Biochemist: The target is Cu-Zn superoxide dismutase from Jannaschia.

Target sequence: MRAAILPLAFAALATPALSDNHVGARVTGDIQNRDGEIIGSISAFETASGIVRVSVQATGLTPGPHAIHFHETGECVGDFTSAGGHIAGGMEHGLVEGGPHPGDMPNALVQDEQVLAVEVFNSRISVEEHLRDSDGAAFIIHEGADDYTSQPSGDAGSRVACAVLNLEPM

Starting minibinder: MKVEEFEFKNQEELEKILKEQEAILGIADLVGKKVLVINEPEPITPEGWELLKRLGEEFKKETIRNLR

The two are predicted to dock like this:
Amino acid sequence: MRAAILPLAFAALATPALSDNHVGARVTGDIQNRDGEIIGSISAFETASGIVRVSVQATGLTPGPHAIHFHETGECVGDFTSAGGHIAGGMEHGLVEGGPHPGDMPNALVQDEQVLAVEVFNSRISVEEHLRDSDGAAFIIHEGADDYTSQPSGDAGSRVACAVLNLEPM
Amino acid sequence: MKVEEFEFKNQEELEKILKEQEAILGIADLVGKKVLVINEPEPITPEGWELLKRLGEEFKKETIRNLR
């Protein structure tokens, strides 16, 4: 009598731990004013859920709300028109139908001590797709507030601060 | 867009709120542990517009009032 031993097929263990690499995608930049002084810093990174967390700290800005946006070109020269337009993703600007742009964010408040410290969460921006592409990206602080509706930039006024975004190795 | 305010206890709860609300945008007040959440497009209500407008202006008024 011969007992046949059936081999148990074990599925190869593919672990989903590789999906946590998305948490490591990060860009950072030094925020400069038009005089070329470094006034603060920004970081943006993907969380495990894919929501991008943006952390901004700066000093020496006028108190009140300022528009903050991601821009298409990683160049901070002169009046910062070098950074190009918003990262638009084929969308409309602002809190309107067909918007917001991936690069749009709520206004950031500068305190009476001329300090800005804010965290923004953005589900439409991708660090990989928008913030580390071949011509880079910039973060711009405007003189005025975004009105959330005017095309293409919320009528926010001139660009008073700019940061070139750089990928950090993970 | 629907604009709502939520309280949170810590970073983990904040991220859970953003996910459950399907947030397009969020802006957090880390001192008061509140987050303003903006999600899926529909016309923003007058109340939603007032929340967005007040974010920048109420701090100035509060600071001046503390001189009483």
């Amino acid at each position: 009598m011969r007992a046949a031993i059936l081999p148990l097929a074990f599925a190869a263990l593919a672990t989903p731990a590789l999906s946590d690499n998305h948490v490591g995608a990060r860009v950072t930049g030094d925020i400069q004013n038009r005089d070329g002084e470094i006034i603060g810093s920004i970081s943006a990174f993907e969380t495990a859920s894919g929501i991008v967390r943006v952390s901004v700290q700066a000093t020496g800005l006028t108190p009140g709300p300022h528009a903050i946006h991601f821009h298409e070109t990683g160049e901070c020269v002169g009046d910062f028109t070098s950074a190009g337009g918003h990262i638009a993703g084929g969308m409309e600007h602002g809190l309107v139908e067909g918007g917001p742009h991936p690069g749009d964010m709520p206004n950031a408040l500068v305190q009476d001590e001329q300090v800005l410290a804010v965290e923004v969460f953005n589900s439409r921006i991708s660090v990989e797709e928008h913030l580390r592409d071949s011509d880079g990206a910039a973060f711009i602080i405007h003189e005025g507030a975004d009105d959330y509706t005017s095309q293409p930039s919320g009528d926010a006024g001139s660009r008073v601060a700019c940061a070139v975004l750089n990928l950090e190795p993970m | 867009m629907k604009v709502e305010e939520f309280e949170f206890k810590n970073q983990e709860e904040l991220e859970k709120i953003l996910k459950e609300q399907e947030a397009i945008l969020g802006i957090a007040d880390l001192v008061g542990k509140k987050v303003l959440v903006i999600n899926e497009p529909e016309p923003i209500t007058p109340e939603g517009w007032e929340l967005l407008k007040r974010l920048g202006e109420e701090f100035k008024k509060e600071t001046i009032r503390n001189l009483r």

Structural biologist: All structures and binding changes here are computed predictions for each variant, not measurements.

Biochemist: The first step swaps the binder's leucine 55 to glutamate, at a spot in its second helix with no lasting target contact. What outcome for binding would you anticipate?

Structural biologist: A large predicted decline, with no reliable placement on the target. The contacts don't explain it. Perhaps Leu55 supports the binder's own core, where a charge would be costly.

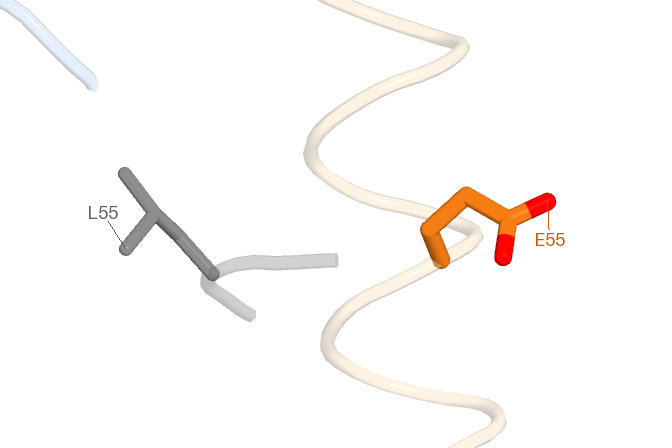
Leucine 55 to glutamate, with no target residue near enough to draw; close-ups show old side chains in gray, new ones in orange and target residues in blue. In every panel, a dashed line is a polar contact in that particular model; the text counts only contacts that most of the models share.

Biochemist: In the same helix, take lysine 60 to glutamine with isoleucine 64 to phenylalanine. Lys60 only grazes the target's Asp112, and Ile64 has no regular partner. Is the effect on affinity positive, negative or null?

Structural biologist: Positive, as modelled, so both swaps enter the baseline, our best design so far. Gln60 hydrogen-bonds to the target backbone at Asn107 and Leu109, lies against Ala108, Leu109 and Val118, and bonds to Gln111 through its own backbone. Phe64 meets the target's Gln111, Glu113 and Val115. The helix seems better anchored, though this step cannot divide the credit.

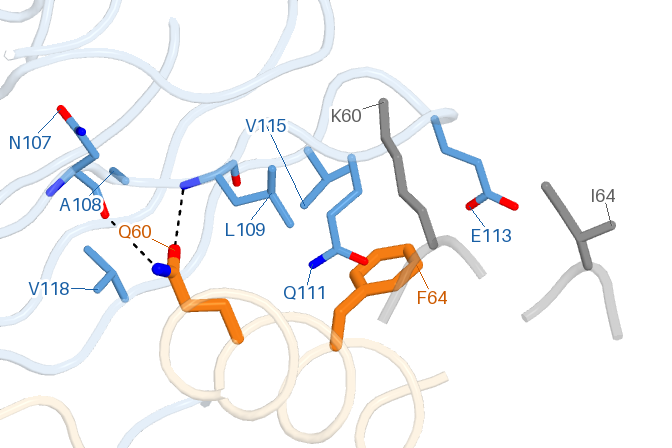
Lysine 60 to glutamine and isoleucine 64 to phenylalanine, with target Asn107, Leu109, Gln111 and Val115.

Biochemist: Next come leucine 30 to lysine and isoleucine 44 to methionine, both in binder loops. Leu30 rests on the target's Glu119, and Ile44 brushes its Leu95. Is this variant predicted to strengthen or weaken binding?

Structural biologist: Predicted to weaken it. Lys30 forms a salt bridge with Glu119 but also sits near the target's Arg53, while Met44 keeps no consistent contact. Repulsion between the positive charges may offset the bridge, but either swap could be responsible.

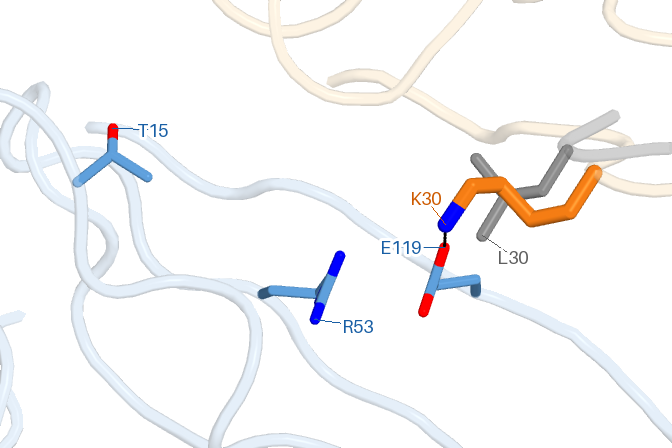
Leucine 30 to lysine, with target Arg53 and Glu119.

Biochemist: The binder's Gln60 bonds to the target backbone at Asn107 and Leu109. Would you expect glutamine 60 to valine to loosen the hold?

Structural biologist: Yes, the modelled hold loosens. Val60 touches the target's Leu109 and Gln111, but its side chain cannot form hydrogen bonds, which probably accounts for the loss.

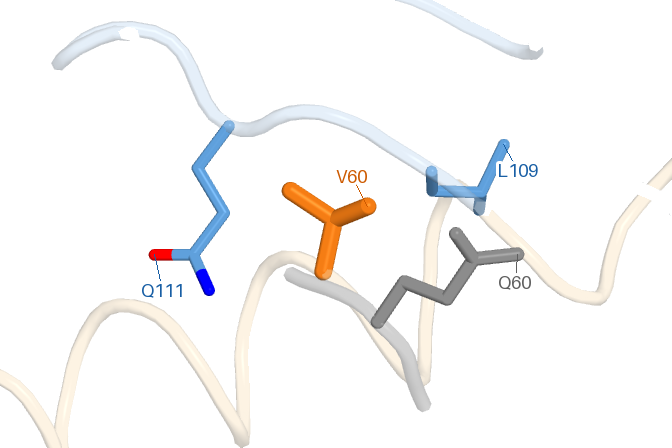
Glutamine 60 to valine, beside target Leu109 and Gln111.

Biochemist: Leu52, in the binder's second helix, leans on the target's Tyr148. If you tried leucine 52 to lysine, what would you anticipate?

Structural biologist: A steep decline in predicted binding, with no trustworthy complex to inspect. Leucine suits an aromatic neighbour, whereas lysine would probably have to bury its charge there without a partner.

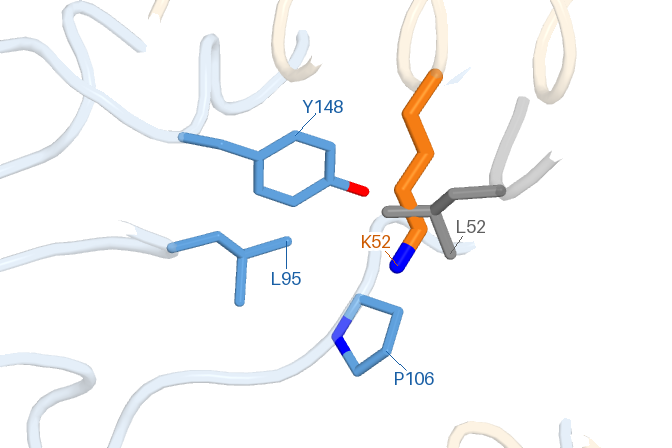
Leucine 52 to lysine, overlaid on the baseline near target Leu95, Pro106 and Tyr148.

Biochemist: In the binder's first helix, Leu18 contacts the target's Ile51 and Phe121. Is the effect of leucine 18 to tryptophan positive, negative or null?

Structural biologist: Strongly negative in the prediction, which leaves the binder's position uncertain. Both residues are hydrophobic, so I suspect the indole ring is too large for the space.

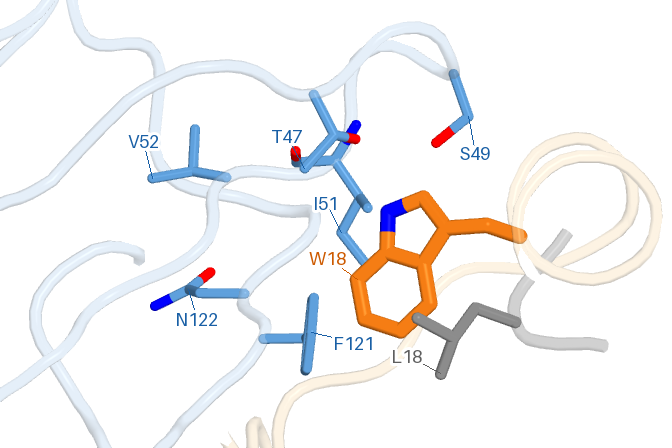
Leucine 18 to tryptophan, overlaid on the baseline near target Thr47, Ile51 and Phe121.

Biochemist: Ile24, on the binder's second strand, touches the target's Pro100 and Arg124 and pairs backbone to backbone with Ser123. Is isoleucine 24 to leucine predicted to strengthen or weaken binding?

Structural biologist: To weaken it greatly, and no convincing bound arrangement emerges. Isoleucine branches at its beta carbon, which favors an extended strand. Moving that branch outward may unsettle the pairing, even at the same size.

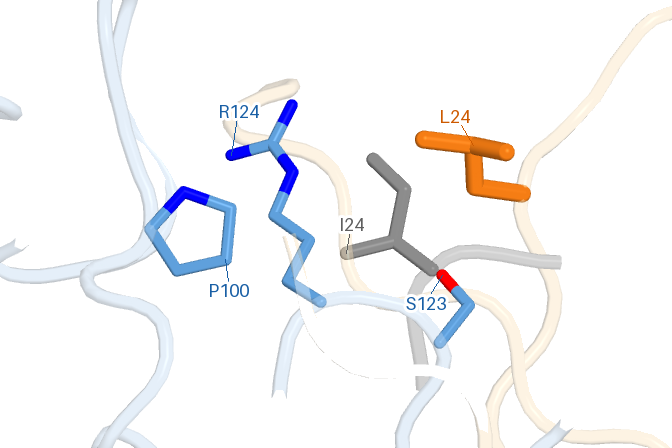
Isoleucine 24 to leucine, overlaid on the baseline near target Pro100, Ser123 and Arg124.

Biochemist: Back at the binder's Gln60, whose amide bonds to the target's Asn107 and Leu109, would you expect glutamine 60 to methionine to loosen the hold?

Structural biologist: Yes, the predicted hold loosens sharply, and the docking becomes unreliable. Methionine has similar reach but lacks the amide, again suggesting that the hydrogen bonds matter. Why it fares worse than valine is unclear.

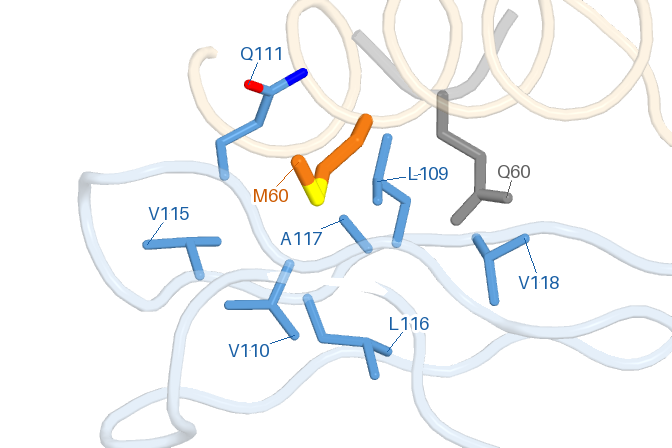
Glutamine 60 to methionine, with target Leu109, Gln111, Val115 and Val118.

Biochemist: What would you anticipate from isoleucine 24 to methionine, where the binder's strand meets the target's Pro100 and Arg124?

Structural biologist: A large computed decline, without a dependable binding mode. Methionine, like leucine, is hydrophobic but has no beta branch, so this position seems to depend on shape.

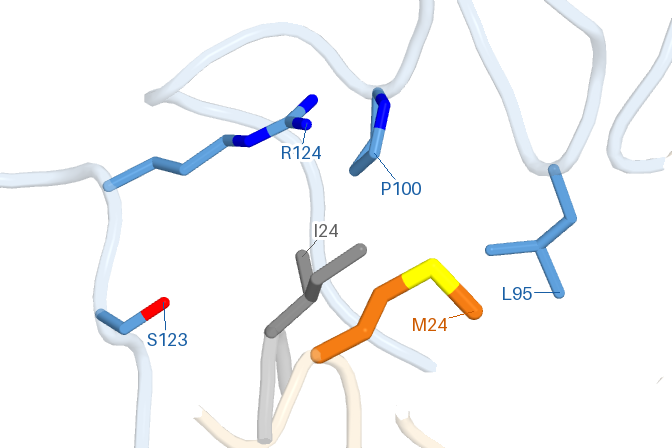
Isoleucine 24 to methionine, overlaid on the baseline near target Leu95, Pro100, Ser123 and Arg124.

Biochemist: Take leucine 18 to phenylalanine, at the binder's contact with target Ile51 and Phe121. Is the effect positive, negative or null?

Structural biologist: Very negative for predicted affinity, and the binder finds no clear seat. Aromatic rings can stack, but as with tryptophan, there appears to be too little room beside Phe121.

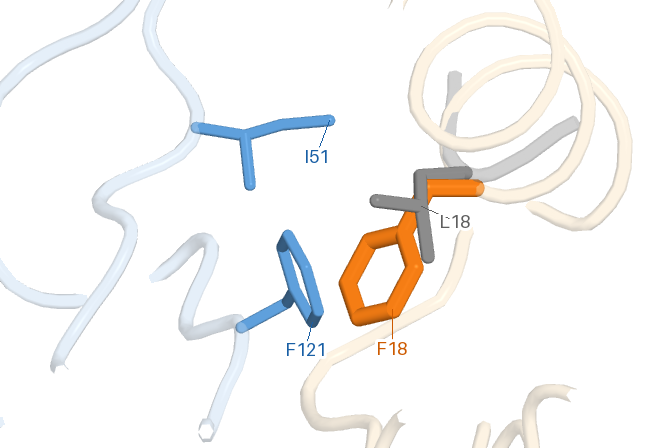
Leucine 18 to phenylalanine, with target Ile51 and Phe121.

Biochemist: Now pair glutamate 57 to isoleucine with glutamine 60 to proline in the second helix. Glu57 lies against the target's Leu109, and Gln60 bonds to that same loop. Is binding predicted to strengthen or weaken?

Structural biologist: Predicted to weaken. Ile57 only skims the target's Pro65, Asn107 and Leu109, and Pro60 hardly reaches its Gln111. Proline removes the amide's hydrogen bonds and may bend the helix, though its share of the loss isn't isolated.

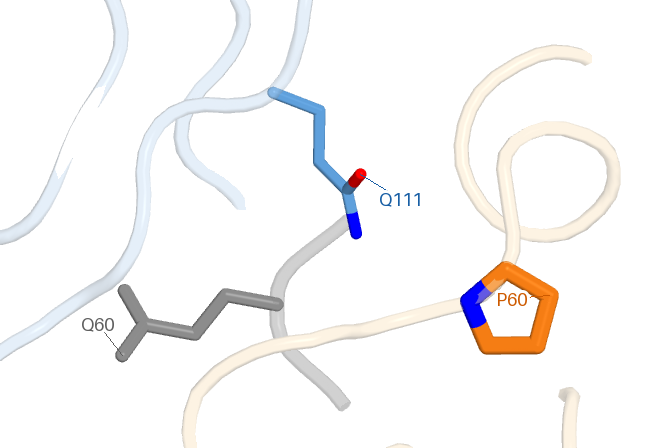
Glutamine 60 to proline, beside target Gln111.

Biochemist: Would you expect leucine 18 to tyrosine, together with lysine 61 to methionine, to loosen the hold? Leu18 sits against the target's Ile51 and Phe121, and Lys61, in the second helix, against its Leu109.

Structural biologist: Yes, severely in the prediction, leaving no credible interface. That fits crowding by the other rings at position 18, although Met61 may contribute.

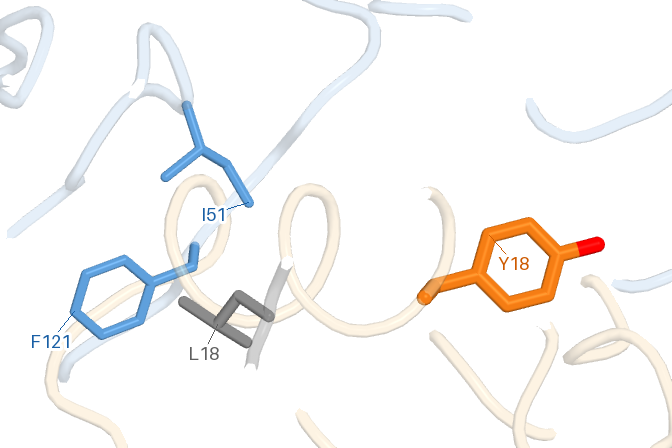
Leucine 18 to tyrosine, overlaid on the baseline near target Ile51 and Phe121.

Biochemist: Leu14, in the binder's first helix, also touches the target's Phe121. If you tried leucine 14 to isoleucine, what would you anticipate?

Structural biologist: A decline in modelled binding. Ile14 still meets Phe121, but contacts shift elsewhere: the binder's Gln11 gains a hydrogen bond to target Arg53, for example, while its Glu57 and Gln60 lose their packing against target Leu109 and Val118, respectively. Beta branching suits helices less well and may nudge the binder, but the contacts give no clear cause.

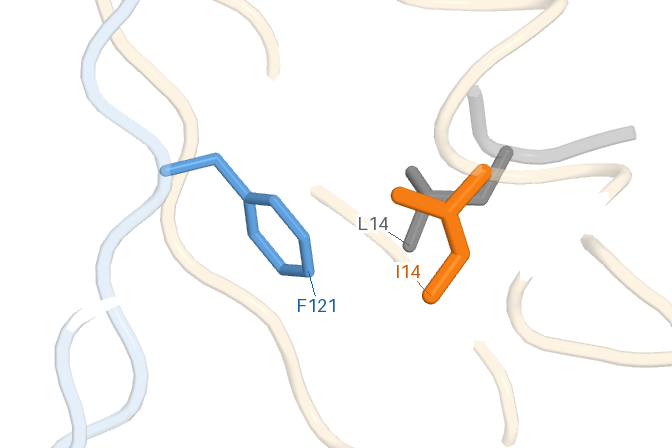
Leucine 14 to isoleucine, beside target Phe121.

Biochemist: On the binder's second strand, Leu25 contacts the target's Met105, Pro106 and Asn122. Is leucine 25 to tryptophan predicted to strengthen or weaken binding?

Structural biologist: Predicted to strengthen it, and Trp25 joins the baseline. It spreads across the target's Leu95, Pro100, Asp104, Met105, Pro106 and Tyr148, and hydrogen-bonds to the Asp104 backbone. The indole probably fills a largely hydrophobic hollow that leucine only partly occupies, with its ring NH satisfied by a carbonyl.

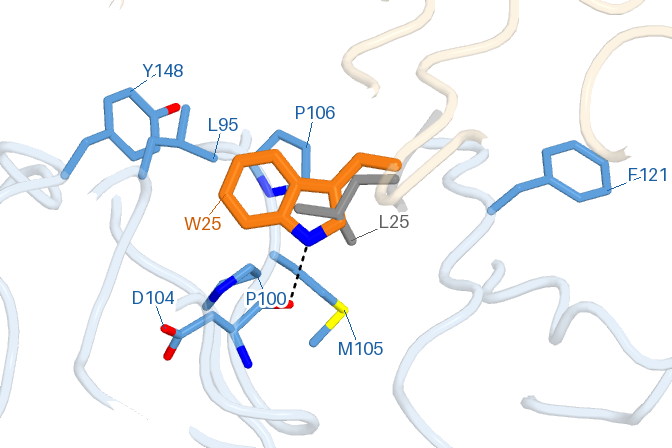
Leucine 25 to tryptophan, among target Leu95, Pro100, Asp104, Met105, Pro106 and Tyr148.

Biochemist: Consider tryptophan 25 to asparagine with phenylalanine 64 to isoleucine. Trp25 occupies that hollow, and Phe64 covers the target's Gln111, Glu113 and Val115. Is the effect positive, negative or null?

Structural biologist: Heavily negative, as computed, with no well-defined complex. A small polar asparagine would probably leave the hollow mostly empty, but this step alone cannot separate the swaps.

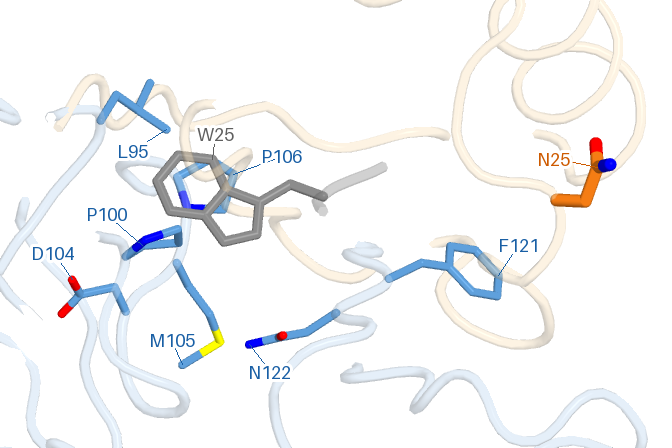
Tryptophan 25 to asparagine, overlaid on the baseline near target Leu95, Pro100, Met105 and Pro106.

Biochemist: Would you expect phenylalanine 64 to alanine alone to loosen the hold, given the ring's contacts with target Gln111, Glu113 and Val115?

Structural biologist: No, the predicted hold is about the same, and the baseline keeps Phe64. Ala64 touches only Gln111, so the ring seems dispensable here. That points toward positions 60 and 25 as the main influences in the paired swaps involving position 64.

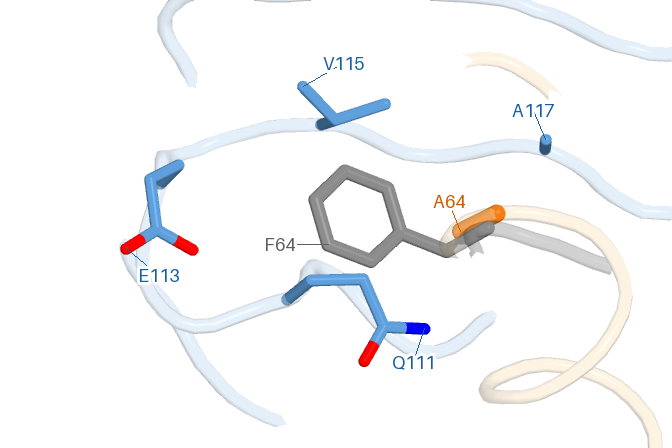
Phenylalanine 64 to alanine, with target Gln111, Glu113 and Val115.

Biochemist: Trp49, in the binder's second helix, lies against the target's Leu95, Tyr148 and Thr149. What would you anticipate from tryptophan 49 to isoleucine?

Structural biologist: A large predicted improvement, so Ile49 is carried forward. It keeps the Tyr148 contact. Elsewhere, the binder's Glu40 gains a salt bridge to target Arg124, and its Met1 and Lys19 reach target Leu95 and Ser49, although its Gln60 and Lys61 lose some packing. With Trp25 also beside Leu95 and Tyr148, a smaller residue may let the whole binder settle more comfortably.

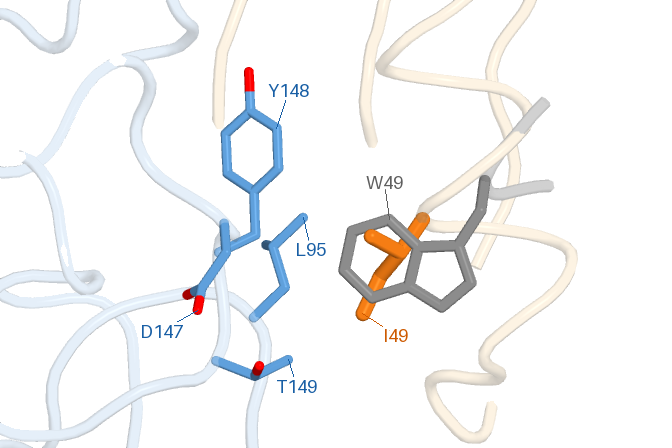
Tryptophan 49 to isoleucine, with target Leu95, Asp147, Tyr148 and Thr149.

Biochemist: Pro41 sits in a binder loop with no persistent target contact. Is proline 41 to lysine predicted to strengthen or weaken binding?

Structural biologist: Predicted to strengthen it, and the baseline takes Lys41. It has no regular target partner either, so contacts don't explain the gain. Removing proline might relax the loop that carries the binder's Glu40.

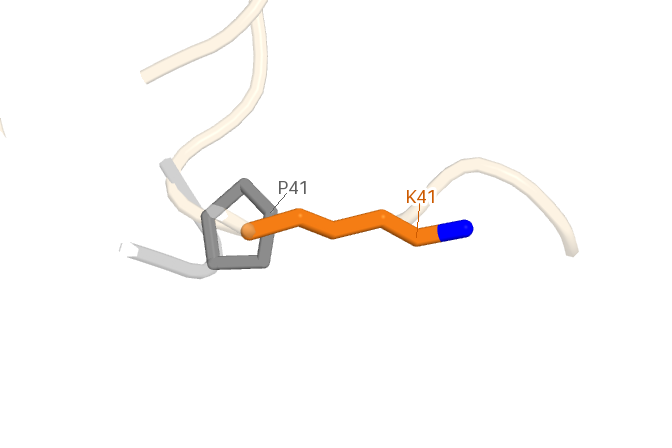
Proline 41 to lysine, with no target residue close enough to show.

Biochemist: Which design comes out best overall?

Structural biologist: That one, carrying Trp25, Lys41, Ile49, Gln60 and Phe64. Its predicted binding ranks far above the start's, and its interface is modelled with confidence.

Its sequence: MKVEEFEFKNQEELEKILKEQEAIWGIADLVGKKVLVINEKEPITPEGIELLKRLGEEFQKETFRNLR

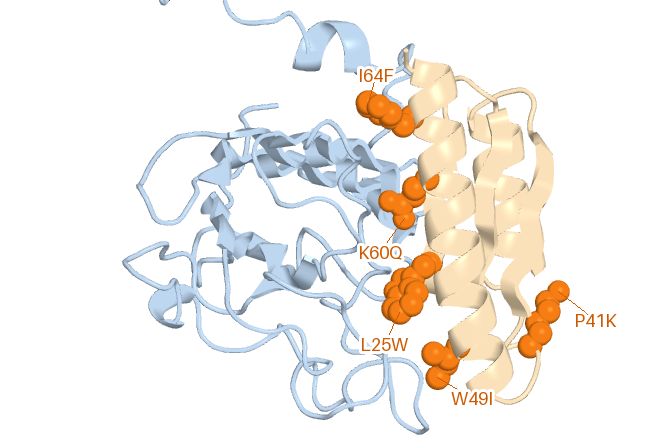
The whole final complex, with the target pale blue, the binder pale orange and side chains that differ from the start as orange spheres.

Biochemist: So what does this target want from a binder?

Structural biologist: The predictions favor a strand whose backbone at positions 24, 26 and 28 pairs with the target's Ser123, Phe121 and Glu119. On it they prefer beta-branched isoleucine at 24, and tryptophan at 25 to fill the hollow by target Pro106 and bond to Asp104.

In the binder's helices, they favor leucines at 14 and 18 against target Phe121, modest aliphatic side chains at 49 and 52 against target Tyr148, and glutamine at 60 to bond with the target backbone at Asn107 and Leu109. Position 64 tolerates alanine, and loop position 41 does better with lysine than proline.

They argue against aromatic rings at 18, charges at 52 or 55, losing the amide at 60, and tryptophan at 49 alongside Trp25. Even exchanging leucine and isoleucine at 14 or 24 lowers predicted binding, so hydrophobic side chains there appear to need a matching shape as well.